Mutating a minibinder against Aeromicrobium ribonuclease H

The starting design was a 65-residue minibinder that sat with its first strand paired to a strand of ribonuclease H from Aeromicrobium, while its loops and other strands rested against nearby helices. All structures and binding effects described here were computed, not measured, and may be mistaken.

Target sequence: MTLARTHTAVLELGGAIVVGTDGSCVTNPGPTGWAYVADDGTSACGGLLQGTNNIGELLAVENALRDFADRPLVIQADSSYTIGCSTTWAGGWARNGWRNSKKEIVANVEIVQAIYALMQARRDTGAPVFFQKVKAHLTDLTVWPLNVAADALAGQASARAARGDVTEVRTTGLLSGTNG

Starting binder sequence: MIIKYKKKIKDLEVFDDPDIDMVLGPQEEDENGDFFLLYVIKEDGKYKIYKYNFKTKKSELLKEI

In silico complex, binder last:
């Protein structure tokens, strides 16, 4: 089965979980948060005492891929860097020993490698991943509610990291409320 | 549409093109060793899946659904 046929089935029949992702830094570099928010009510966030905006955004994608490893996904991100690392550049880096054209190890290579491996594993399980670039227009934030929510959670996580607390928090079922 | 217009405009990456809805990954090599990336455009309630070739900078329509 070709990759296009698997993605075609998801597009026709649905069933992908849509996940907003974001990272946040108090200062860049500095205390950093990451978060994802999924349309099934699942969310996660965590922090680093010292990171960058790019690291936070990559960690959000990595955790979404890991936490939903057997589910078709649409990952929404507003970072060209993050989407590029996840979809476009890593194949060439993998073929070139994870070095850029200057023969230097690619930045954030451990996170990028983890994302690449998680995406390759999905080809074997038939759980396709689509990346959707959030088209940032500040006047219409309701178009991207999952990314707005992920931004808020990532910001809360970076604020906790600034106080020394990098605890990860994962929550399920929030969109259905507390009645279960 | 991006088929005949997807040449290198301001070094825009495929995933930054405002006409593209979604990108699939990771990029792969074809039989000629050319890297390519699949992407999706949603038009009129239908999906079109394209293959972008990084060497030629051109897209080929693979499927409509």
């Amino acid at each position: 089965m070709t990759l296009a046929r698997t993605h075609t089935a998801v597009l026709e029949l649905g069933g992908a979980i849509v996940v907003g992702t974001d990272g946040s830094c108090v200062t860049n570099p500095g205390p950093t948060g990451w978060a994802y928010v999924a349309d099934d009510g699942t969310s996660a966030c965590g922090g680093l005492l010292q990171g960058t905006n790019n690291i936070g955004e990559l960690l959000a994608v990595e955790n979404a891929l890991r936490d939903f490893a057997d589910r078709p996904l649409v990952i929404q991100a507003d970072s060209s860097y993050t989407i590029g690392c996840s979809t476009t550049w890593a194949g060439g880096w993998a073929r070139n020993g994870w070095r850029n054209s200057k023969k230097e190890i690619v930045a954030n290579v451990e996170i990028v490698q983890a994302i690449y491996a998680l995406m390759q594993a999905r080809r074997d399980t038939g759980a396709p991943v689509f990346f959707q670039k959030v088209k940032a227009h500040l006047t219409d934030l309701t178009v991207w509610p999952l990314n707005v929510a992920a931004d808020a959670l990532a910001g809360q996580a970076s604020a906790r990291a600034a106080r020394g607390d990098v605890t990860e928090v994962r929550t399920t079922g929030l969109l259905s409320g507390t009645n279960g | 549409m991006i088929i005949k217009y997807k040449k290198k405009i301001k070094d825009l990456e495929v995933f930054d093109d405002p006409d593209i809805d979604m990108v699939l990954g990771p990029q792969e090599e074809d039989e000629n060793g050319d890297f390519f990336l699949l992407y999706v455009i949603k038009e009129d309630g239908k999906y079109k899946i394209y293959k972008y070739n990084f060497k030629t900078k051109k897209s080929e329509l693979l499927k409509e659904i």

Binder Val23 made the backbone pairing with target Phe131, and binder Met22 and Leu24 lay against target Phe130. Each trial mutated the binder and was compared with the baseline, the best design up to that point.

Trial 1 made Gln27Pro in a loop. The glutamine hydrogen-bonded backbone to backbone with target Thr87, and also bonded to and touched target Thr88. With Gln27Pro, the binder was expected to bind far less tightly. No reliable pose emerged. Proline lacks an amide hydrogen and restricts the backbone, so it may have disrupted that pairing.

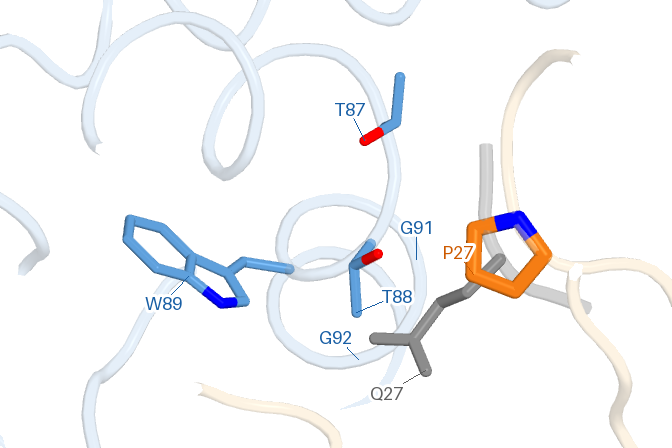
Gln27Pro near target Thr87 and Thr88, with the old side chain gray, the new one orange and target residues blue. Dashes in these pictures mark polar contacts in a single prediction; the discussion ignores those that don't recur across predictions.

Trial 2 tried Gln27Tyr, replacing the same glutamine beside target Thr87 and Thr88. This variant was predicted to be a much weaker binder than the baseline. It could not be placed with confidence, perhaps because a bulky ring did not fit so near the target's backbone.

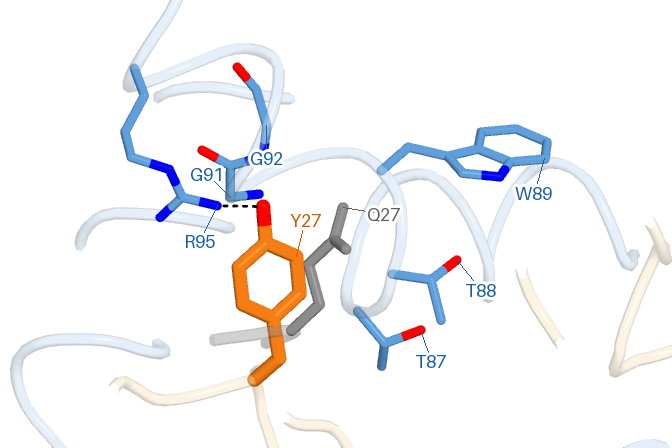
Gln27Tyr near target Thr87, Thr88 and Arg95.

Trial 3 made Tyr47Arg in the fourth strand, where the tyrosine rested on target Leu11. The binder bearing it was predicted to underperform the baseline. Arginine found no lasting partner, and the binder's contacts with target Trp89 also disappeared. A flexible, charged side chain probably covered the leucine less well than a ring.

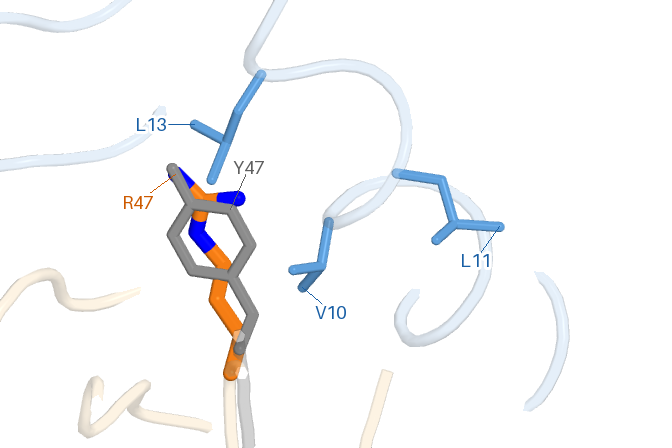
Tyr47Arg near target Val10, Leu11 and Leu13.

Trial 4 made Glu29Ala in the second strand, where the glutamate formed a salt bridge with target Arg95. The mutation was predicted to be strongly detrimental to binding. Alanine made no steady contact. Binder Gln27 gained a hydrogen bond to that arginine, apparently a poor substitute for the charge pair.

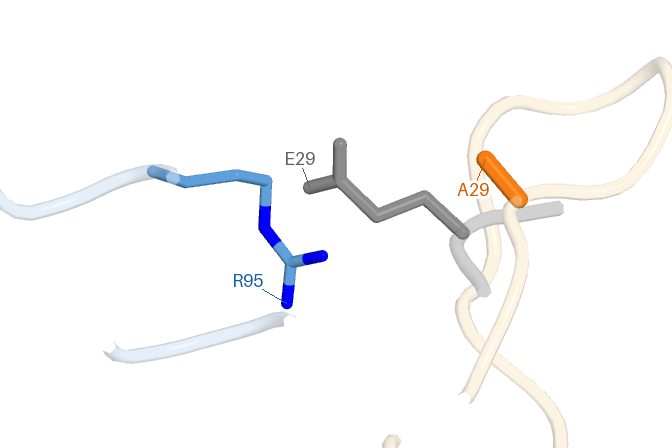
Glu29Ala beside target Arg95.

Trial 5 made Phe15Gln in a loop, where the ring touched target Ser80, Ile83, Gly84, Thr88 and Trp89. With Phe15Gln, the binder was expected to bind more tightly. Glutamine still lay against target Ser80, Ile83 and Gly84, and added hydrogen bonds to Thr88 and, through its backbone, Ser80. This partly polar patch seemed to suit a residue that could both pack and bond. The variant became the baseline.

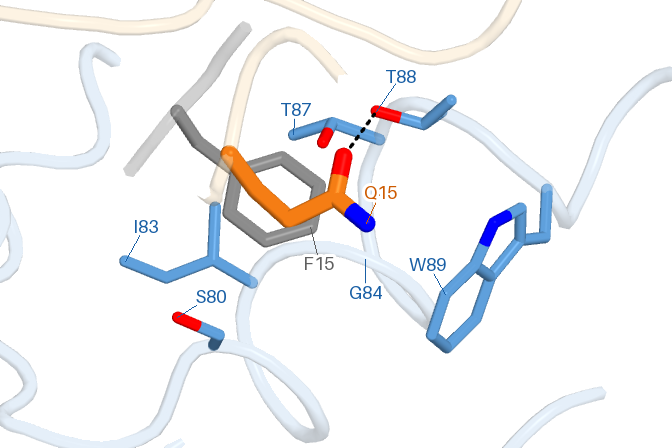
Phe15Gln among target Ser80, Ile83, Gly84, Thr88 and Trp89.

Trial 6 made Phe54Tyr in another loop that leaned on target Thr88. The variant was modelled as a weaker binder than the baseline. Tyrosine only grazed the threonine, suggesting that the added hydroxyl displaced the ring.

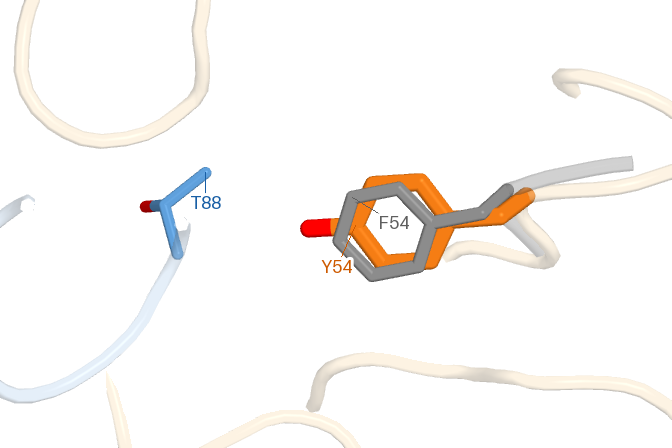
Phe54Tyr beside target Thr88.

Trial 7 made Pro26Ile, replacing a loop proline nestled against target Tyr116 and Met119. The binder bearing it was predicted to fall far short of the baseline and had no dependable pose. Isoleucine is also nonpolar, so proline's compact shape or backbone constraint probably mattered.

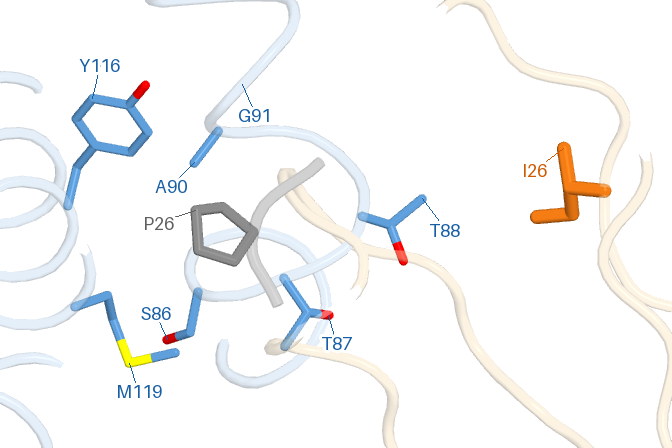
Pro26Ile laid onto the earlier pose, near target Tyr116 and Met119.

Trial 8 combined Val14Gly, Glu28Ser and Phe35Tyr. The loop valine brushed target Thr88, the second-strand glutamate formed a salt bridge with target Arg123, and the third-strand phenylalanine lay against target Arg95. Together, the mutations were predicted to be very harmful to binding. The complex was too uncertain to interpret, and no single mutation could be blamed.

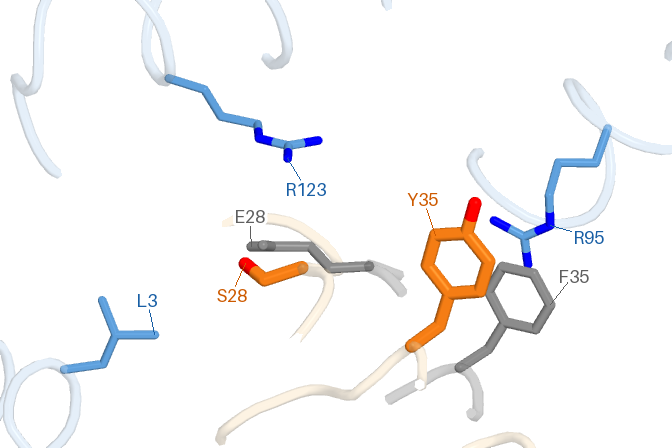
Glu28Ser and Phe35Tyr with target Arg95 and Arg123.

Trial 9 made Glu28Ala alone, changing the partner of target Arg123. With it, the binder was expected to bind much less tightly. No trustworthy pose was found. The cause could have been the lost charge, the lost bulk or alanine's weak preference for strands.

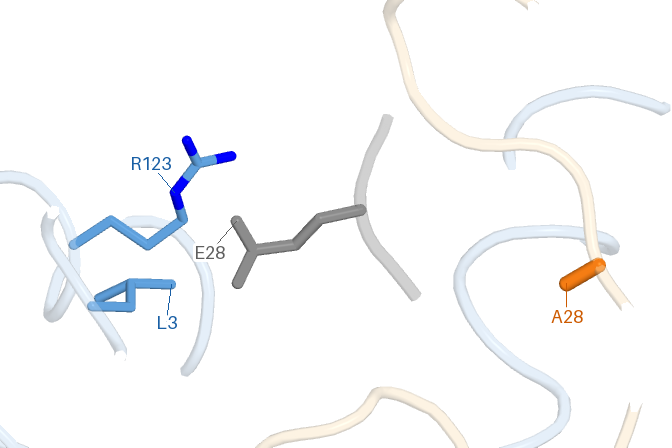
Glu28Ala laid onto the earlier pose, near target Leu3 and Arg123.

Trial 10 made Ile65Val at the binder's C-terminus, which touched target Thr8, Leu11 and Glu12. The variant was about equal to the baseline in predicted binding and was not kept. Valine reached the same residues, so the extra methyl group seemed dispensable.

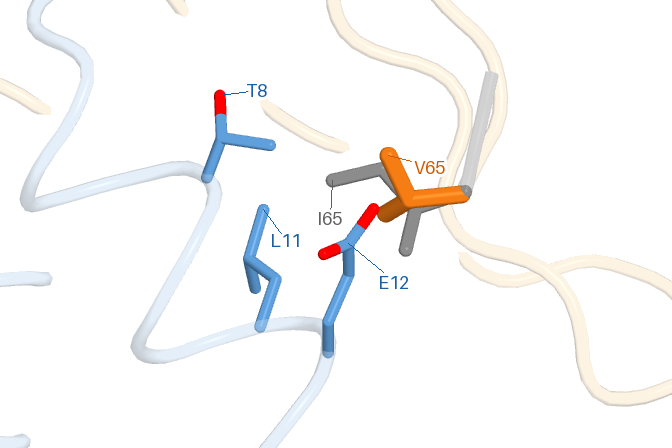
Ile65Val beside target Thr8, Leu11 and Glu12.

Trial 11 combined Gln27Ser, Lys63Glu and Ile65Asn. The glutamine bonded to target Thr87, Thr88 and Arg95, the fifth-strand lysine touched target Thr8, and the isoleucine lay along the same helix as that threonine. The binder bearing all three was predicted to outperform the baseline, and replaced it. Ser27 kept the backbone pairing and hydrogen-bonded to the backbones of target Thr87, Thr88 and Gly91, while binder Glu63 and Asn65 made no steady contacts. A small polar residue plausibly fitted where proline and tyrosine had not, although serine's contribution was not isolated.

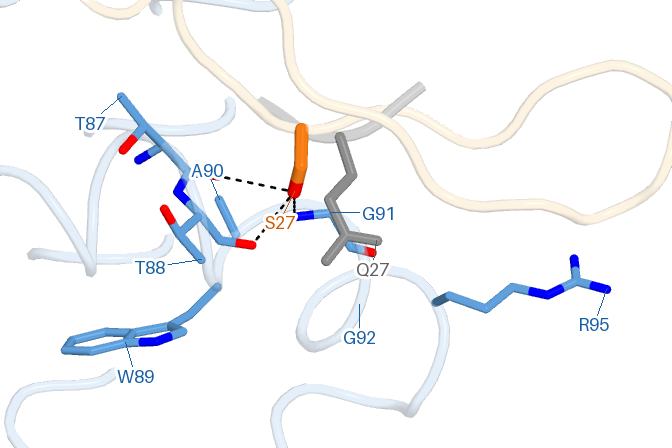
Gln27Ser near target Thr87, Thr88 and Gly91.

Trial 12 made Leu24Ile in the first strand, where the leucine touched target Phe130. The mutation was predicted to be beneficial for binding and was carried forward. Isoleucine kept that contact and also reached target His7. Its branched shape, which favors strands, may have fitted this spot better.

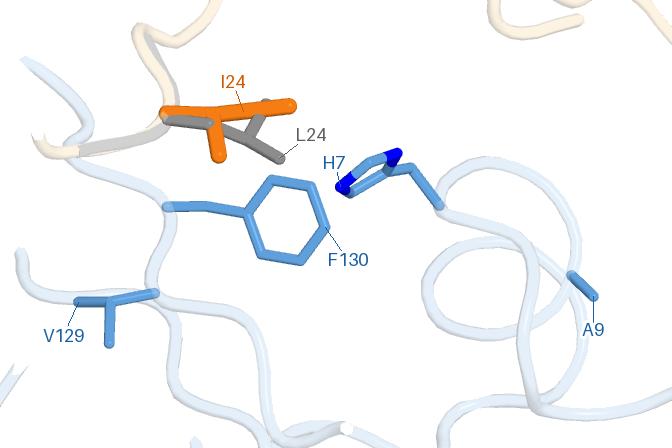
Leu24Ile near target His7 and Phe130.

Trial 13 made Pro26Tyr, again changing the proline against target Tyr116 and Met119. With Pro26Tyr, the binder was expected to bind far less tightly. As with isoleucine, no reliable pose emerged, consistent with a need for proline's small, rigid ring.

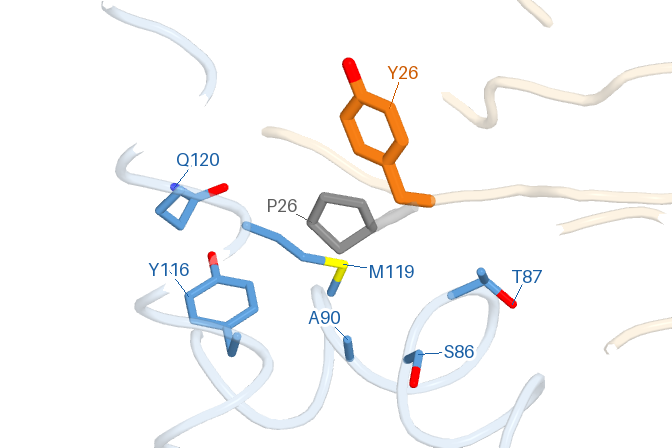
Pro26Tyr laid onto the earlier pose, near target Tyr116, Met119 and Gln120.

Trial 14 combined Gln15Ser, Pro26Ala and Glu64Trp. The glutamine touched target Ile83 and Gly84 and bonded to Thr88, the proline met target Tyr116 and Met119, and the fifth-strand glutamate grazed target Thr8. The variant was computed to be a far weaker binder than the baseline, and its placement was uncertain. Losing the proline was a plausible cause, but the other mutations could have contributed.

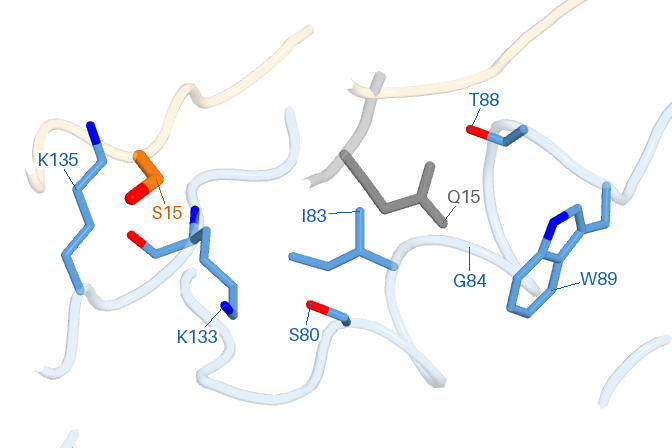
Gln15Ser laid onto the earlier pose, near target Ile83, Gly84 and Thr88.

Trial 15 combined Glu13Leu, Glu29Gln and Phe54Arg. The binder's loop residue Glu13 touched and hydrogen-bonded to target Trp89, its Glu29 paired with target Arg95, and its Phe54 leaned on target Thr88. The binder bearing them was predicted to underperform the baseline by a wide margin. No convincing pose was available to explain why. Removing acids and adding a base near a target arginine may have been unfavorable.

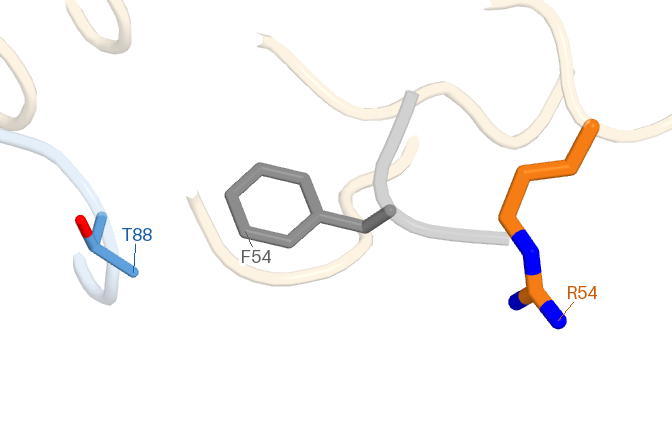
Phe54Arg laid onto the earlier pose, beside target Thr88.

Trial 16 joined Phe54Leu with the reversions Glu63Lys and Asn65Ile. The phenylalanine touched target Thr88. In this baseline, the glutamate had come to hydrogen-bond with target His7 and Thr8, and the asparagine with target Glu12. The set was predicted to be roughly neutral for binding and was not kept. Leucine still met target Thr88, lysine touched target Thr8, and isoleucine covered target Thr8, Leu11 and Glu12. Packing may have compensated for the lost hydrogen bonds.

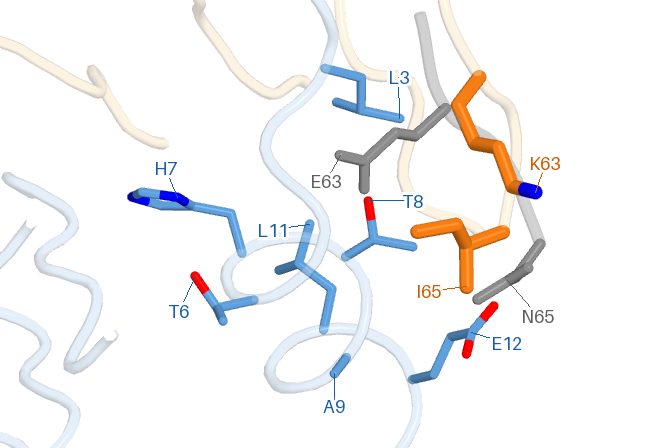
Glu63Lys and Asn65Ile near target His7, Thr8, Leu11 and Glu12.

Trial 17 made Glu28Trp, replacing the glutamate that lay against target Arg123 in a salt bridge. With Glu28Trp, the binder was expected to bind about as tightly, and the baseline stayed. Tryptophan only brushed target Gly91, so the contacts did not explain this tolerance. The salt bridge appeared dispensable here. Bulk or strand preference might distinguish tryptophan from alanine, though they were tested on different baselines.

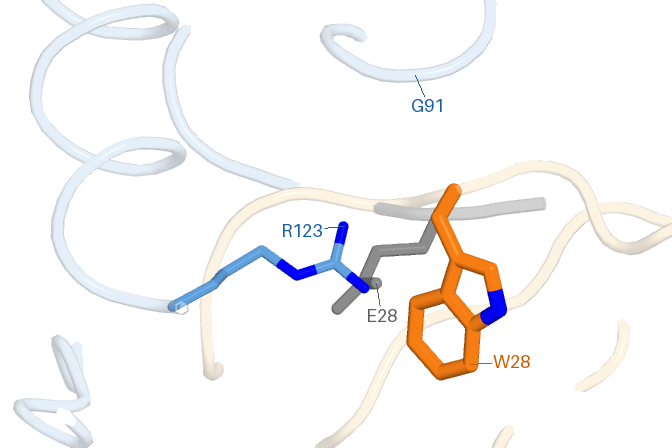
Glu28Trp near target Gly91 and Arg123.

The best design came from trial 12 and carried Phe15Gln, Leu24Ile, Gln27Ser, Lys63Glu and Ile65Asn. It had a confidently modelled interface and was predicted to bind far better than the starting design.

Final binder sequence: MIIKYKKKIKDLEVQDDPDIDMVIGPSEEDENGDFFLLYVIKEDGKYKIYKYNFKTKKSELLEEN

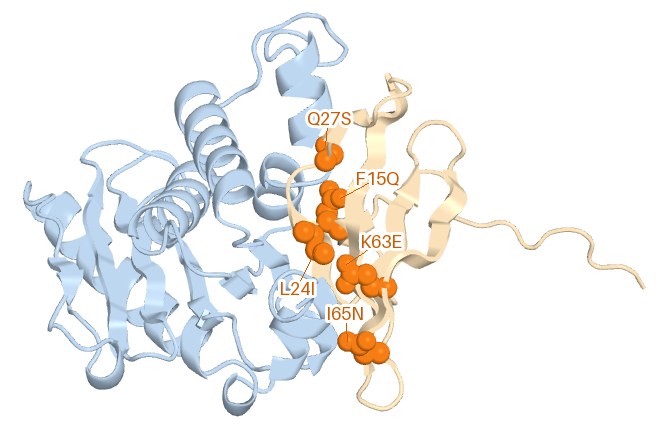
The final complex, with the target pale blue, the binder pale orange and side chains that differ from the start as orange spheres.

For this target, the predictions favored a first strand paired with target Val129 and Phe131, with isoleucine at binder position 24 against target His7 and Phe130. In the following loop they favored Pro26 against target Tyr116 and Met119, and probably a small hydrogen-bonding residue at 27. Elsewhere on the binder, they preferred glutamine to phenylalanine at 15, an acid at 29 facing target Arg95, tyrosine at 47 over target Leu11, and a nonpolar residue at 54 on target Thr88. Binder positions 63 and 65 accepted either polar bonding or packing. The changes to avoid were replacing Pro26, proline or tyrosine at 27, alanine at 28 or 29, arginine at 47 and tyrosine at 54.